Fitting a helical minibinder to a Hint domain

This site mixes exposed aromatic rings and isoleucines with acidic side chains and loop backbone. A binder has to cover the greasy parts without stranding polar groups that would rather be in water. The target is a Hedgehog/Intein (Hint) domain-containing protein from Moraxellaceae, and the binder is a 63-residue minibinder that meets it with two helices and their connecting loop. Every structure and outcome here is a prediction, with no affinity measurement behind it.

Target sequence: MSSGFVAGTLVHTDKGLVPIQNLKVGDYVLSRSINETETQFKKILRVLDSSKTVIYRIIYIDNQENYIQGEKIKAKAMFVSEYHPVWIEDEKEWVAIRDLKEYEMILSSLDSNKSYTIVSAYPVFDIEISDVNLTFLKSLSPFEKIGHCMKENSRPDIDAILISTPKEIKVQTFESWGDVYDVSYEFKNISLELVDAINVTDISTSTSFFSTAVYNLEVEEFHTYFVGELGLWVGDSTIQGSNE

Starting binder: GEEEKRHENFLDYQYYKDKFESMVKKHTKFIKRTDNPGLAEAFKEKIEDAAEFFIKQAKEIFK

Computed backbone of the complex, before any changes:
Amino acid sequence: MSSGFVAGTLVHTDKGLVPIQNLKVGDYVLSRSINETETQFKKILRVLDSSKTVIYRIIYIDNQENYIQGEKIKAKAMFVSEYHPVWIEDEKEWVAIRDLKEYEMILSSLDSNKSYTIVSAYPVFDIEISDVNLTFLKSLSPFEKIGHCMKENSRPDIDAILISTPKEIKVQTFESWGDVYDVSYEFKNISLELVDAINVTDISTSTSFFSTAVYNLEVEEFHTYFVGELGLWVGDSTIQGSNE
Amino acid sequence: GEEEKRHENFLDYQYYKDKFESMVKKHTKFIKRTDNPGLAEAFKEKIEDAAEFFIKQAKEIFK
Repeated sequence: MSSGFVAGTLVHTDKGLVPIQNLKVGDYVLSRSINETETQFKKILRVLDSSKTVIYRIIYIDNQENYIQGEKIKAKAMFVSEYHPVWIEDEKEWVAIRDLKEYEMILSSLDSNKSYTIVSAYPVFDIEISDVNLTFLKSLSPFEKIGHCMKENSRPDIDAILISTPKEIKVQTFESWGDVYDVSYEFKNISLELVDAINVTDISTSTSFFSTAVYNLEVEEFHTYFVGELGLWVGDSTIQGSNE
Repeated sequence: GEEEKRHENFLDYQYYKDKFESMVKKHTKFIKRTDNPGLAEAFKEKIEDAAEFFIKQAKEIFK
């Protein structure tokens, strides 16, 4: 199946951070070979997209964060296809998103002095129409899809809702019991009146995976690039993770 | 009836128990692996808070 990141995912380029869906063949992205420690700009050889791909939310925290008592740890999230390879620093190998082990695996980043622990890697699920307000669902445009996010086996604690089109992702978070961290997203918020119309406590998740458009690249020579503001190190379309 | 209420109470208890146990398991993995004492302390504090909350909920369910 296809690999890639949702629309709006930022990529490190020679022109700064650029949404992945806006990159073109011939643009230059920051890249690094597994055989080298230095980054270089490398040319995009191909841009790829897939219209309906099951996605995961991954959440990660900074292992070097200075914790302040009384505050929550800062976490970041991304939405990415289940087979996309990410570099796991402590394993020294490419691992597919679906095979990430929460609280056990360390992501590599652009900053060699920083590392991040995966604290959640879980599929996004469709919201069941029969279990939520039909008026809200009828207000969505034909191109809008809605999904919900939770941590593994965290029923009924939906902690975020996602609305997607092929070119845009919007996210709304909710307070979740027991978390040490606050998750920030690099996407726009959903309007509050739409969020208030959703009954998040009664959603079936096991048979309805959320899918949306994802985007990927083929990068010259090194076949890697960096995503998100923190610059997580990921493989391109030619790299195979642990369970291709 | 009383049988249905006992069943509902057990389901409520099981929900809190499963959530608590899952959180402890995950946080303990991080505590054992991290070399950041501040983060380790943060996760330990949340385990303690969750334990107090779980015990309170169990008492309310079965009082």

Each mutant is built on, and compared with, the best design so far, called the incumbent.

What does K26M/K29Y/G38V do? On the first helix, K26 and K29 form salt bridges with the target's E102 and E104, while G38, on the second, grazes its Y67. The mutant is predicted to destabilize the complex severely. It cannot be placed reliably, but losing positive charge beside the glutamates is a plausible cause.

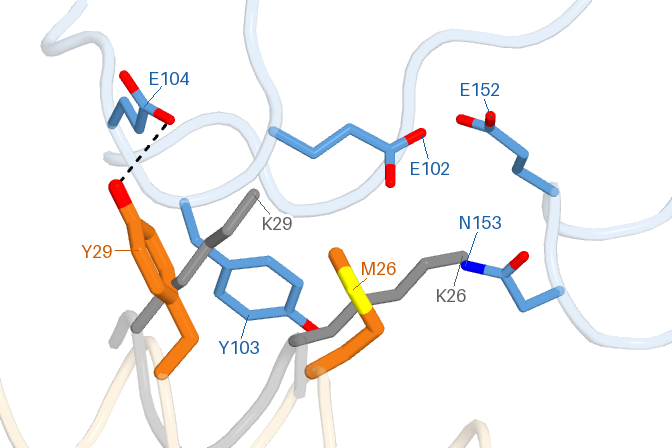
K26M and K29Y near the target's E102, Y103 and E104, with old side chains gray, new ones orange and target residues blue. These views use one predicted model apiece and draw its polar contacts as dashes; only those that persist from model to model count as bonds in the text.

How does L39Y/A42M/K46R fare on the second helix? L39 rests on the target's N63 and I73, A42 on its Y67 and I73, and K46 on its V180. Destabilization is predicted, and the binding geometry is uncertain. All three side chains grow, so crowding is possible.

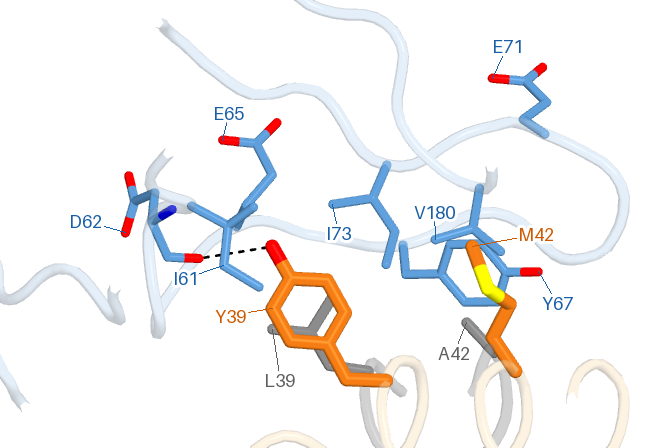
L39Y and A42M near the target's Y67 and I73.

What about K19L/L39V/F53K? K19 and F53 both lie against the target's W177, and L39 against its N63 and I73. The prediction is a large loss of stability. With no trustworthy model of the complex, the blame cannot be divided.

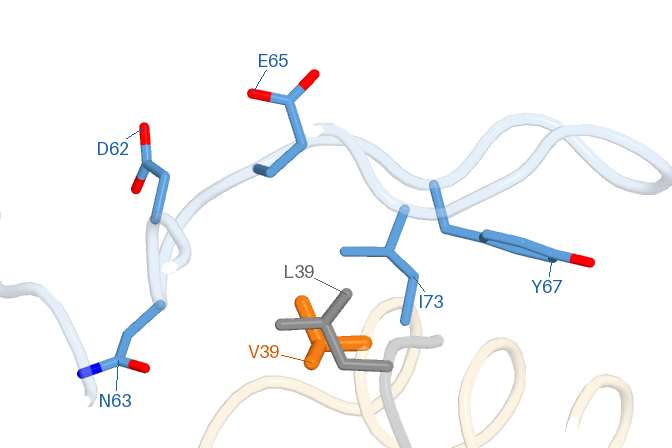
L39V near the target's N63 and I73.

Next, what comes of N36V/A42L/F43Y? The loop residue N36 hydrogen-bonds to the target backbone at N63 and E65, A42 meets the target's Y67 and I73, and F43 sits among its I61, I73, Y103 and V180. These replacements are predicted to destabilize the complex. Their placement is unresolved, though valine cannot reproduce asparagine's side-chain hydrogen bonds.

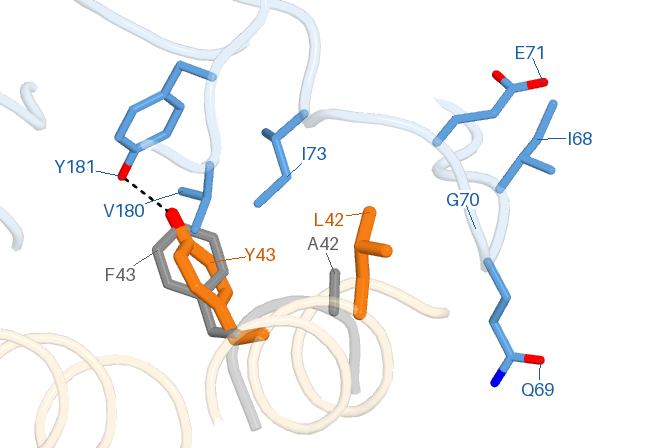
F43Y and A42L near the target's I73, V180 and Y181.

What happens with K19I alone, where lysine lies along the target's W177? The complex is predicted to be less stable, and no dependable arrangement emerges. The position may need lysine's charge or flexible reach, since the target's acidic D157 is nearby.

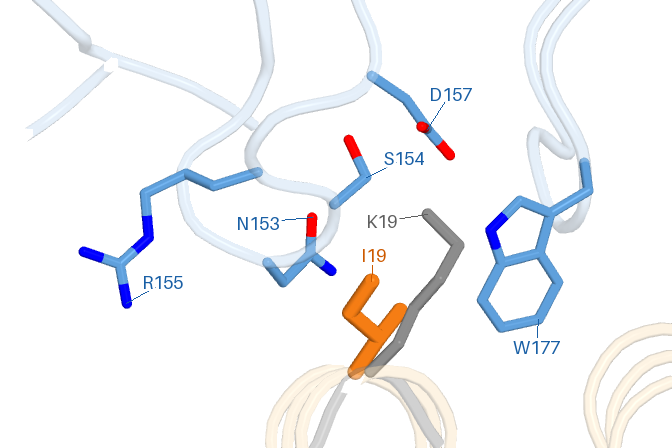
K19I near the target's D157 and W177.

And K19I/H27L/R33I? Besides K19 on the target's W177, this involves H27, which touches its V180, and R33, which pairs with its D90 and bonds to its E104 backbone. Destabilization is again predicted, without a clear binding mode. K19I could account for that, leaving the other replacements unjudged.

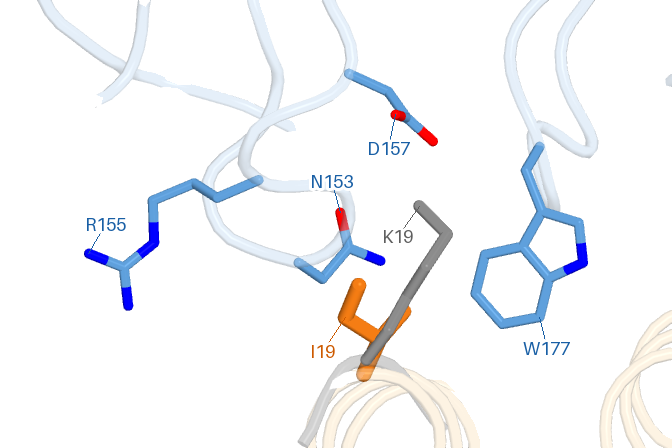
K19I with the target's R155, D157 and W177.

Where does S22K/F30Y/G38S lead? S22 has no lasting contact, F30 covers the target's I61, Y103 and T117, and G38 brushes its Y67. This mutant is predicted to stabilize the complex and becomes the incumbent. Y30 keeps the ring's packing and hydrogen-bonds to the target's N63, S38 bonds to the target backbone at Y67, and K22 reaches the target's N153. Adding polar partners while preserving packing probably helps, though no replacement earns the credit alone.

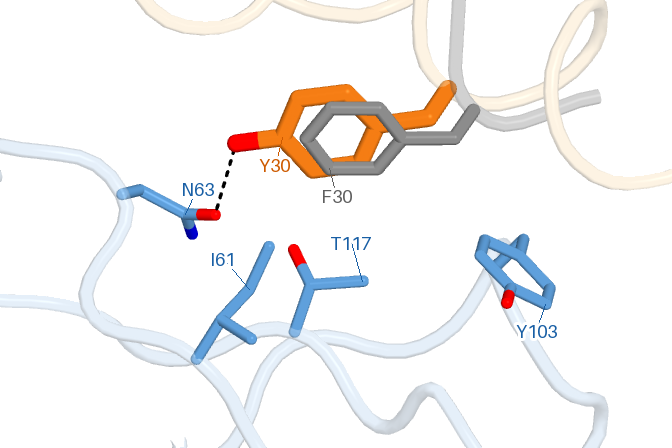
F30Y among the target's I61, N63, Y103 and T117.

How does K19R/Y30F/S38E compare? In the new incumbent, K19 touches the target's S154 and W177 and pairs with its D157, while Y30 and S38 make the bonds just described. A steep drop in stability is predicted. R19 keeps the salt bridge and E38 the backbone bond, but F30 loses the link to the target's N63. That loss may contribute, although the contacts hardly explain so large an effect.

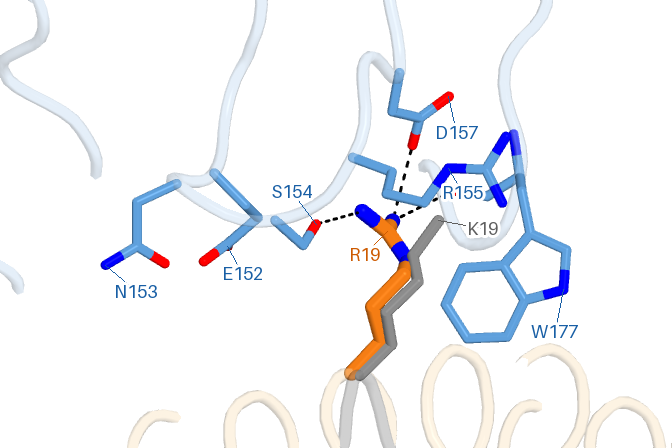
K19R near the target's S154, D157 and W177.

What follows from Y16F/A50N/Q57K, at three positions with no regular target contact? The combination is predicted to stabilize the complex, and all three are carried forward. F16 now packs against the target's W177 and N50 against its G178, while K57 stays unengaged. The binder's D12 also pairs with the target's R155. Fuller coverage around the tryptophan is a likely benefit.

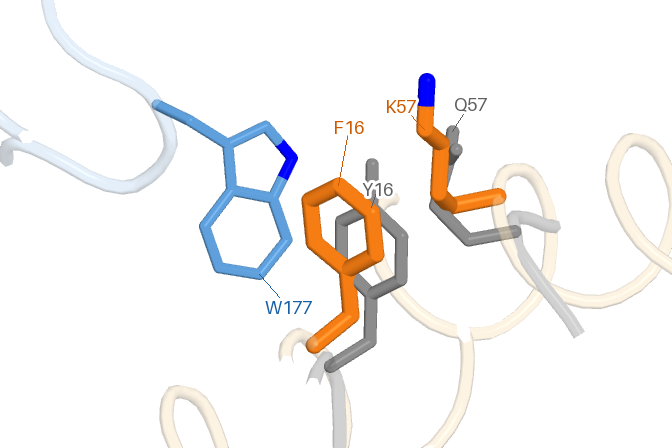
Y16F and Q57K with the target's W177.

What is the effect of F16W/K19M/H27V? F16 and K19 share the target's W177, K19 also pairs with its D157, and H27 touches its V180. The mutant is predicted to be strongly destabilizing. W16 only skims the target's R155, M19 shifts to its N153, and V27 to its Y103. Giving up both the tryptophan packing and the salt bridge probably hurts.

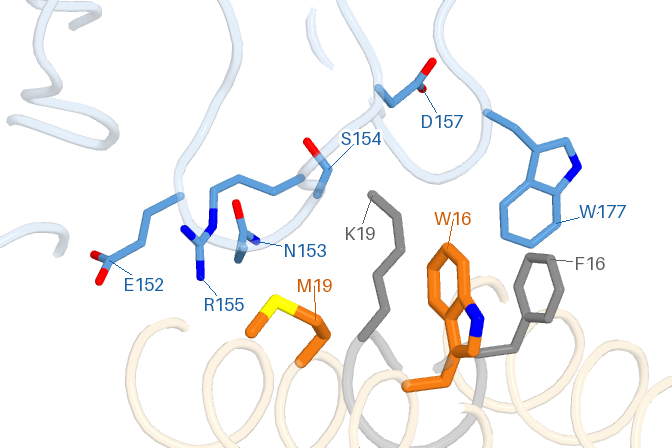
K19M and F16W near the target's N153, D157 and W177.

How about K26R/L39A/A42L? K26 bridges the target's E102 and E152, L39 touches its N63, and A42 fits against its Y67 and I73. Predicted stability falls sharply. R26 keeps the bridge to E152 but not E102, A39 moves to the target's Y67, and L42 adds contact with its Q69. The binder's E45 and K46 lose their hydrogen bonds to that tyrosine, perhaps displaced by the bulkier leucine.

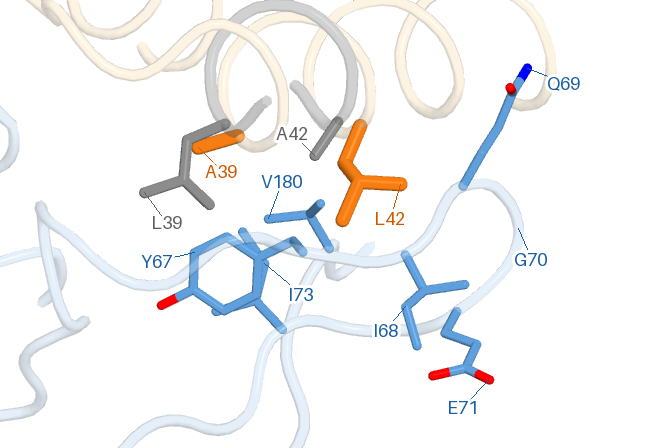
A42L and L39A near the target's Y67, Q69 and I73.

What does Y15V/K29R/E45M bring? Y15 leans on the target's R155 and bonds to its D157, K29 pairs with its E104, and E45 bonds to its Y67. The set is predicted to destabilize the complex. R29 preserves the lysine's contacts, whereas V15 and M45 offer only packing, on the target's R155 and Q69 respectively. The missing hydrogen bonds are the likelier cost.

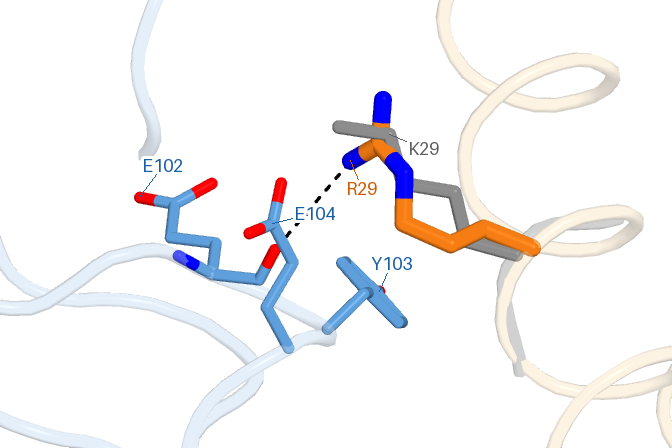
K29R beside the target's E102, Y103 and E104.

What happens with Y15F/Y30F/K44Q? The tyrosines hydrogen-bond to the target's D157 and N63 respectively, and K44 has no steady partner. A less stable complex is predicted. Both phenylalanines still pack but lose those bonds, and Q44 remains free. This suggests that at least one hydroxyl matters.

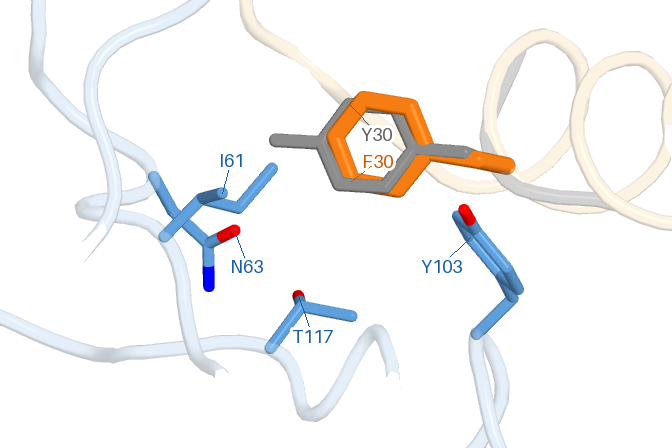
Y30F among the target's I61, N63, Y103 and T117.

What does F53K do by itself, where phenylalanine rests on the target's W177? It is predicted to stabilize the complex, giving a new incumbent. K53 still lies on the tryptophan and K57 joins it, while N50 gains a hydrogen bond to the target backbone at G178. Lysine may suit this spot because its carbon chain can cover the ring while its charge stays in water. The earlier mutant containing F53K evidently says little about the replacement alone.

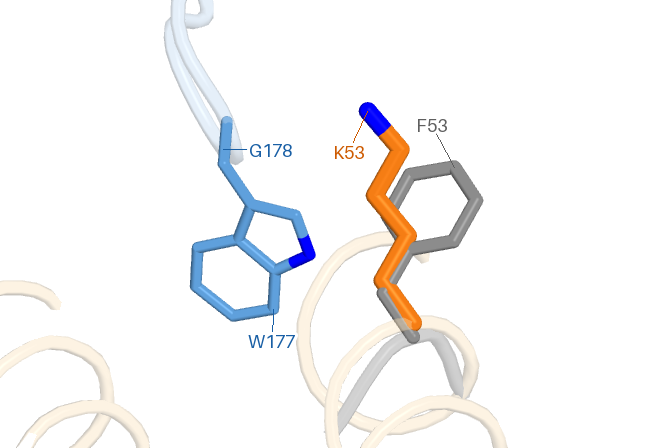
F53K beside the target's W177 and G178.

How does K19R/A42G/N50L turn out? K19 engages the target's D157 and W177, A42 its Y67 and I73, and N50 its G178. Major destabilization is predicted, with no reliable structure to inspect. Glycine may loosen the helix, and leucine lacks the amide that bonds to the target backbone.

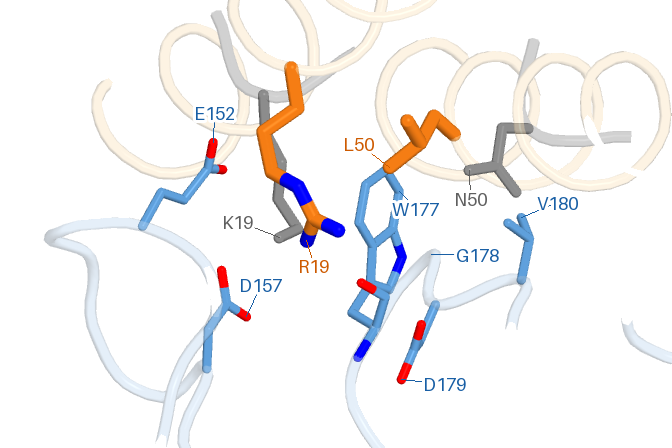
K19R and N50L, overlaid on the earlier design's pose, near the target's D157, W177 and G178.

What results from Y30R/F43L/E45Q? Y30 covers the target's I61 and T117 and bonds to its N63, F43 packs on its I61, I73 and Y181, and E45 bonds to its Y67 and Q69. The complex is predicted to be far less stable. R30 turns toward the target's Y103, L43 makes only glancing contact, and Q45 loses the hydrogen bonds. Neither R30 nor L43 covers the target's I61, which plausibly weakens the hydrophobic center.

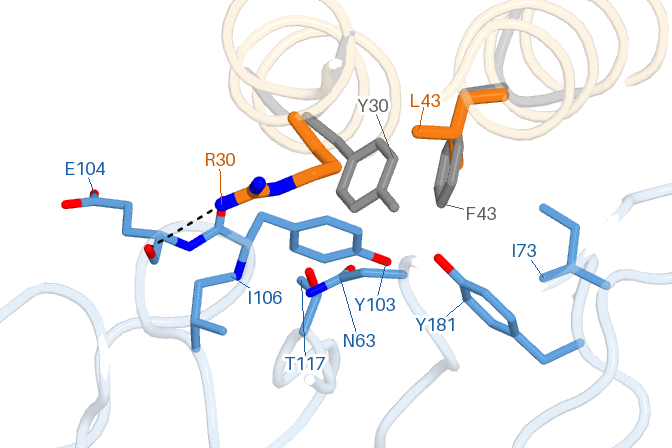
Y30R and F43L near the target's I73, Y103, T117 and Y181.

The best design overall is Y16F/S22K/F30Y/G38S/A50N/F53K/Q57K. It is predicted to form a much more stable complex than the starting binder, with a confidently modelled interface.

Final binder: GEEEKRHENFLDYQYFKDKFEKMVKKHTKYIKRTDNPSLAEAFKEKIEDNAEKFIKKAKEIFK

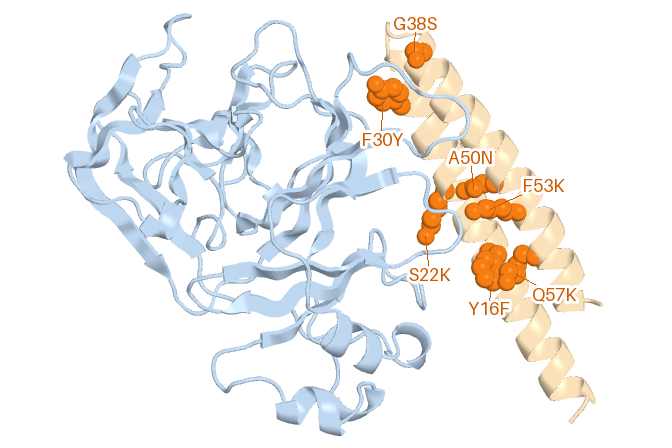
The final complex, with the target pale blue, the binder pale orange and side chains that differ from the start as orange spheres.

The predictions favor an aromatic center, with binder Y30 and F43 over the target's I61 and the tyrosine hydroxyl reaching its N63. Around the target's W177, they favor F16 and lysines at 19, 53 and 57, with K19 also pairing with the target's D157. Binder K26, K29 and R33 supply positive charge for the target's E102, E152, E104 and D90. Polar groups on binder Y15, N36, S38, E45, K46 and N50 bond to the target's loops, and a small A42 fits against its Y67 and I73.

Most of these preferences come from grouped replacements, and only K19I and F53K are tested alone. With that caveat, the predictions argue against adding bulk at binder position 42, removing the rings at 30 and 43, replacing K19, or trading salt bridges and hydrogen bonds for extra hydrophobic surface.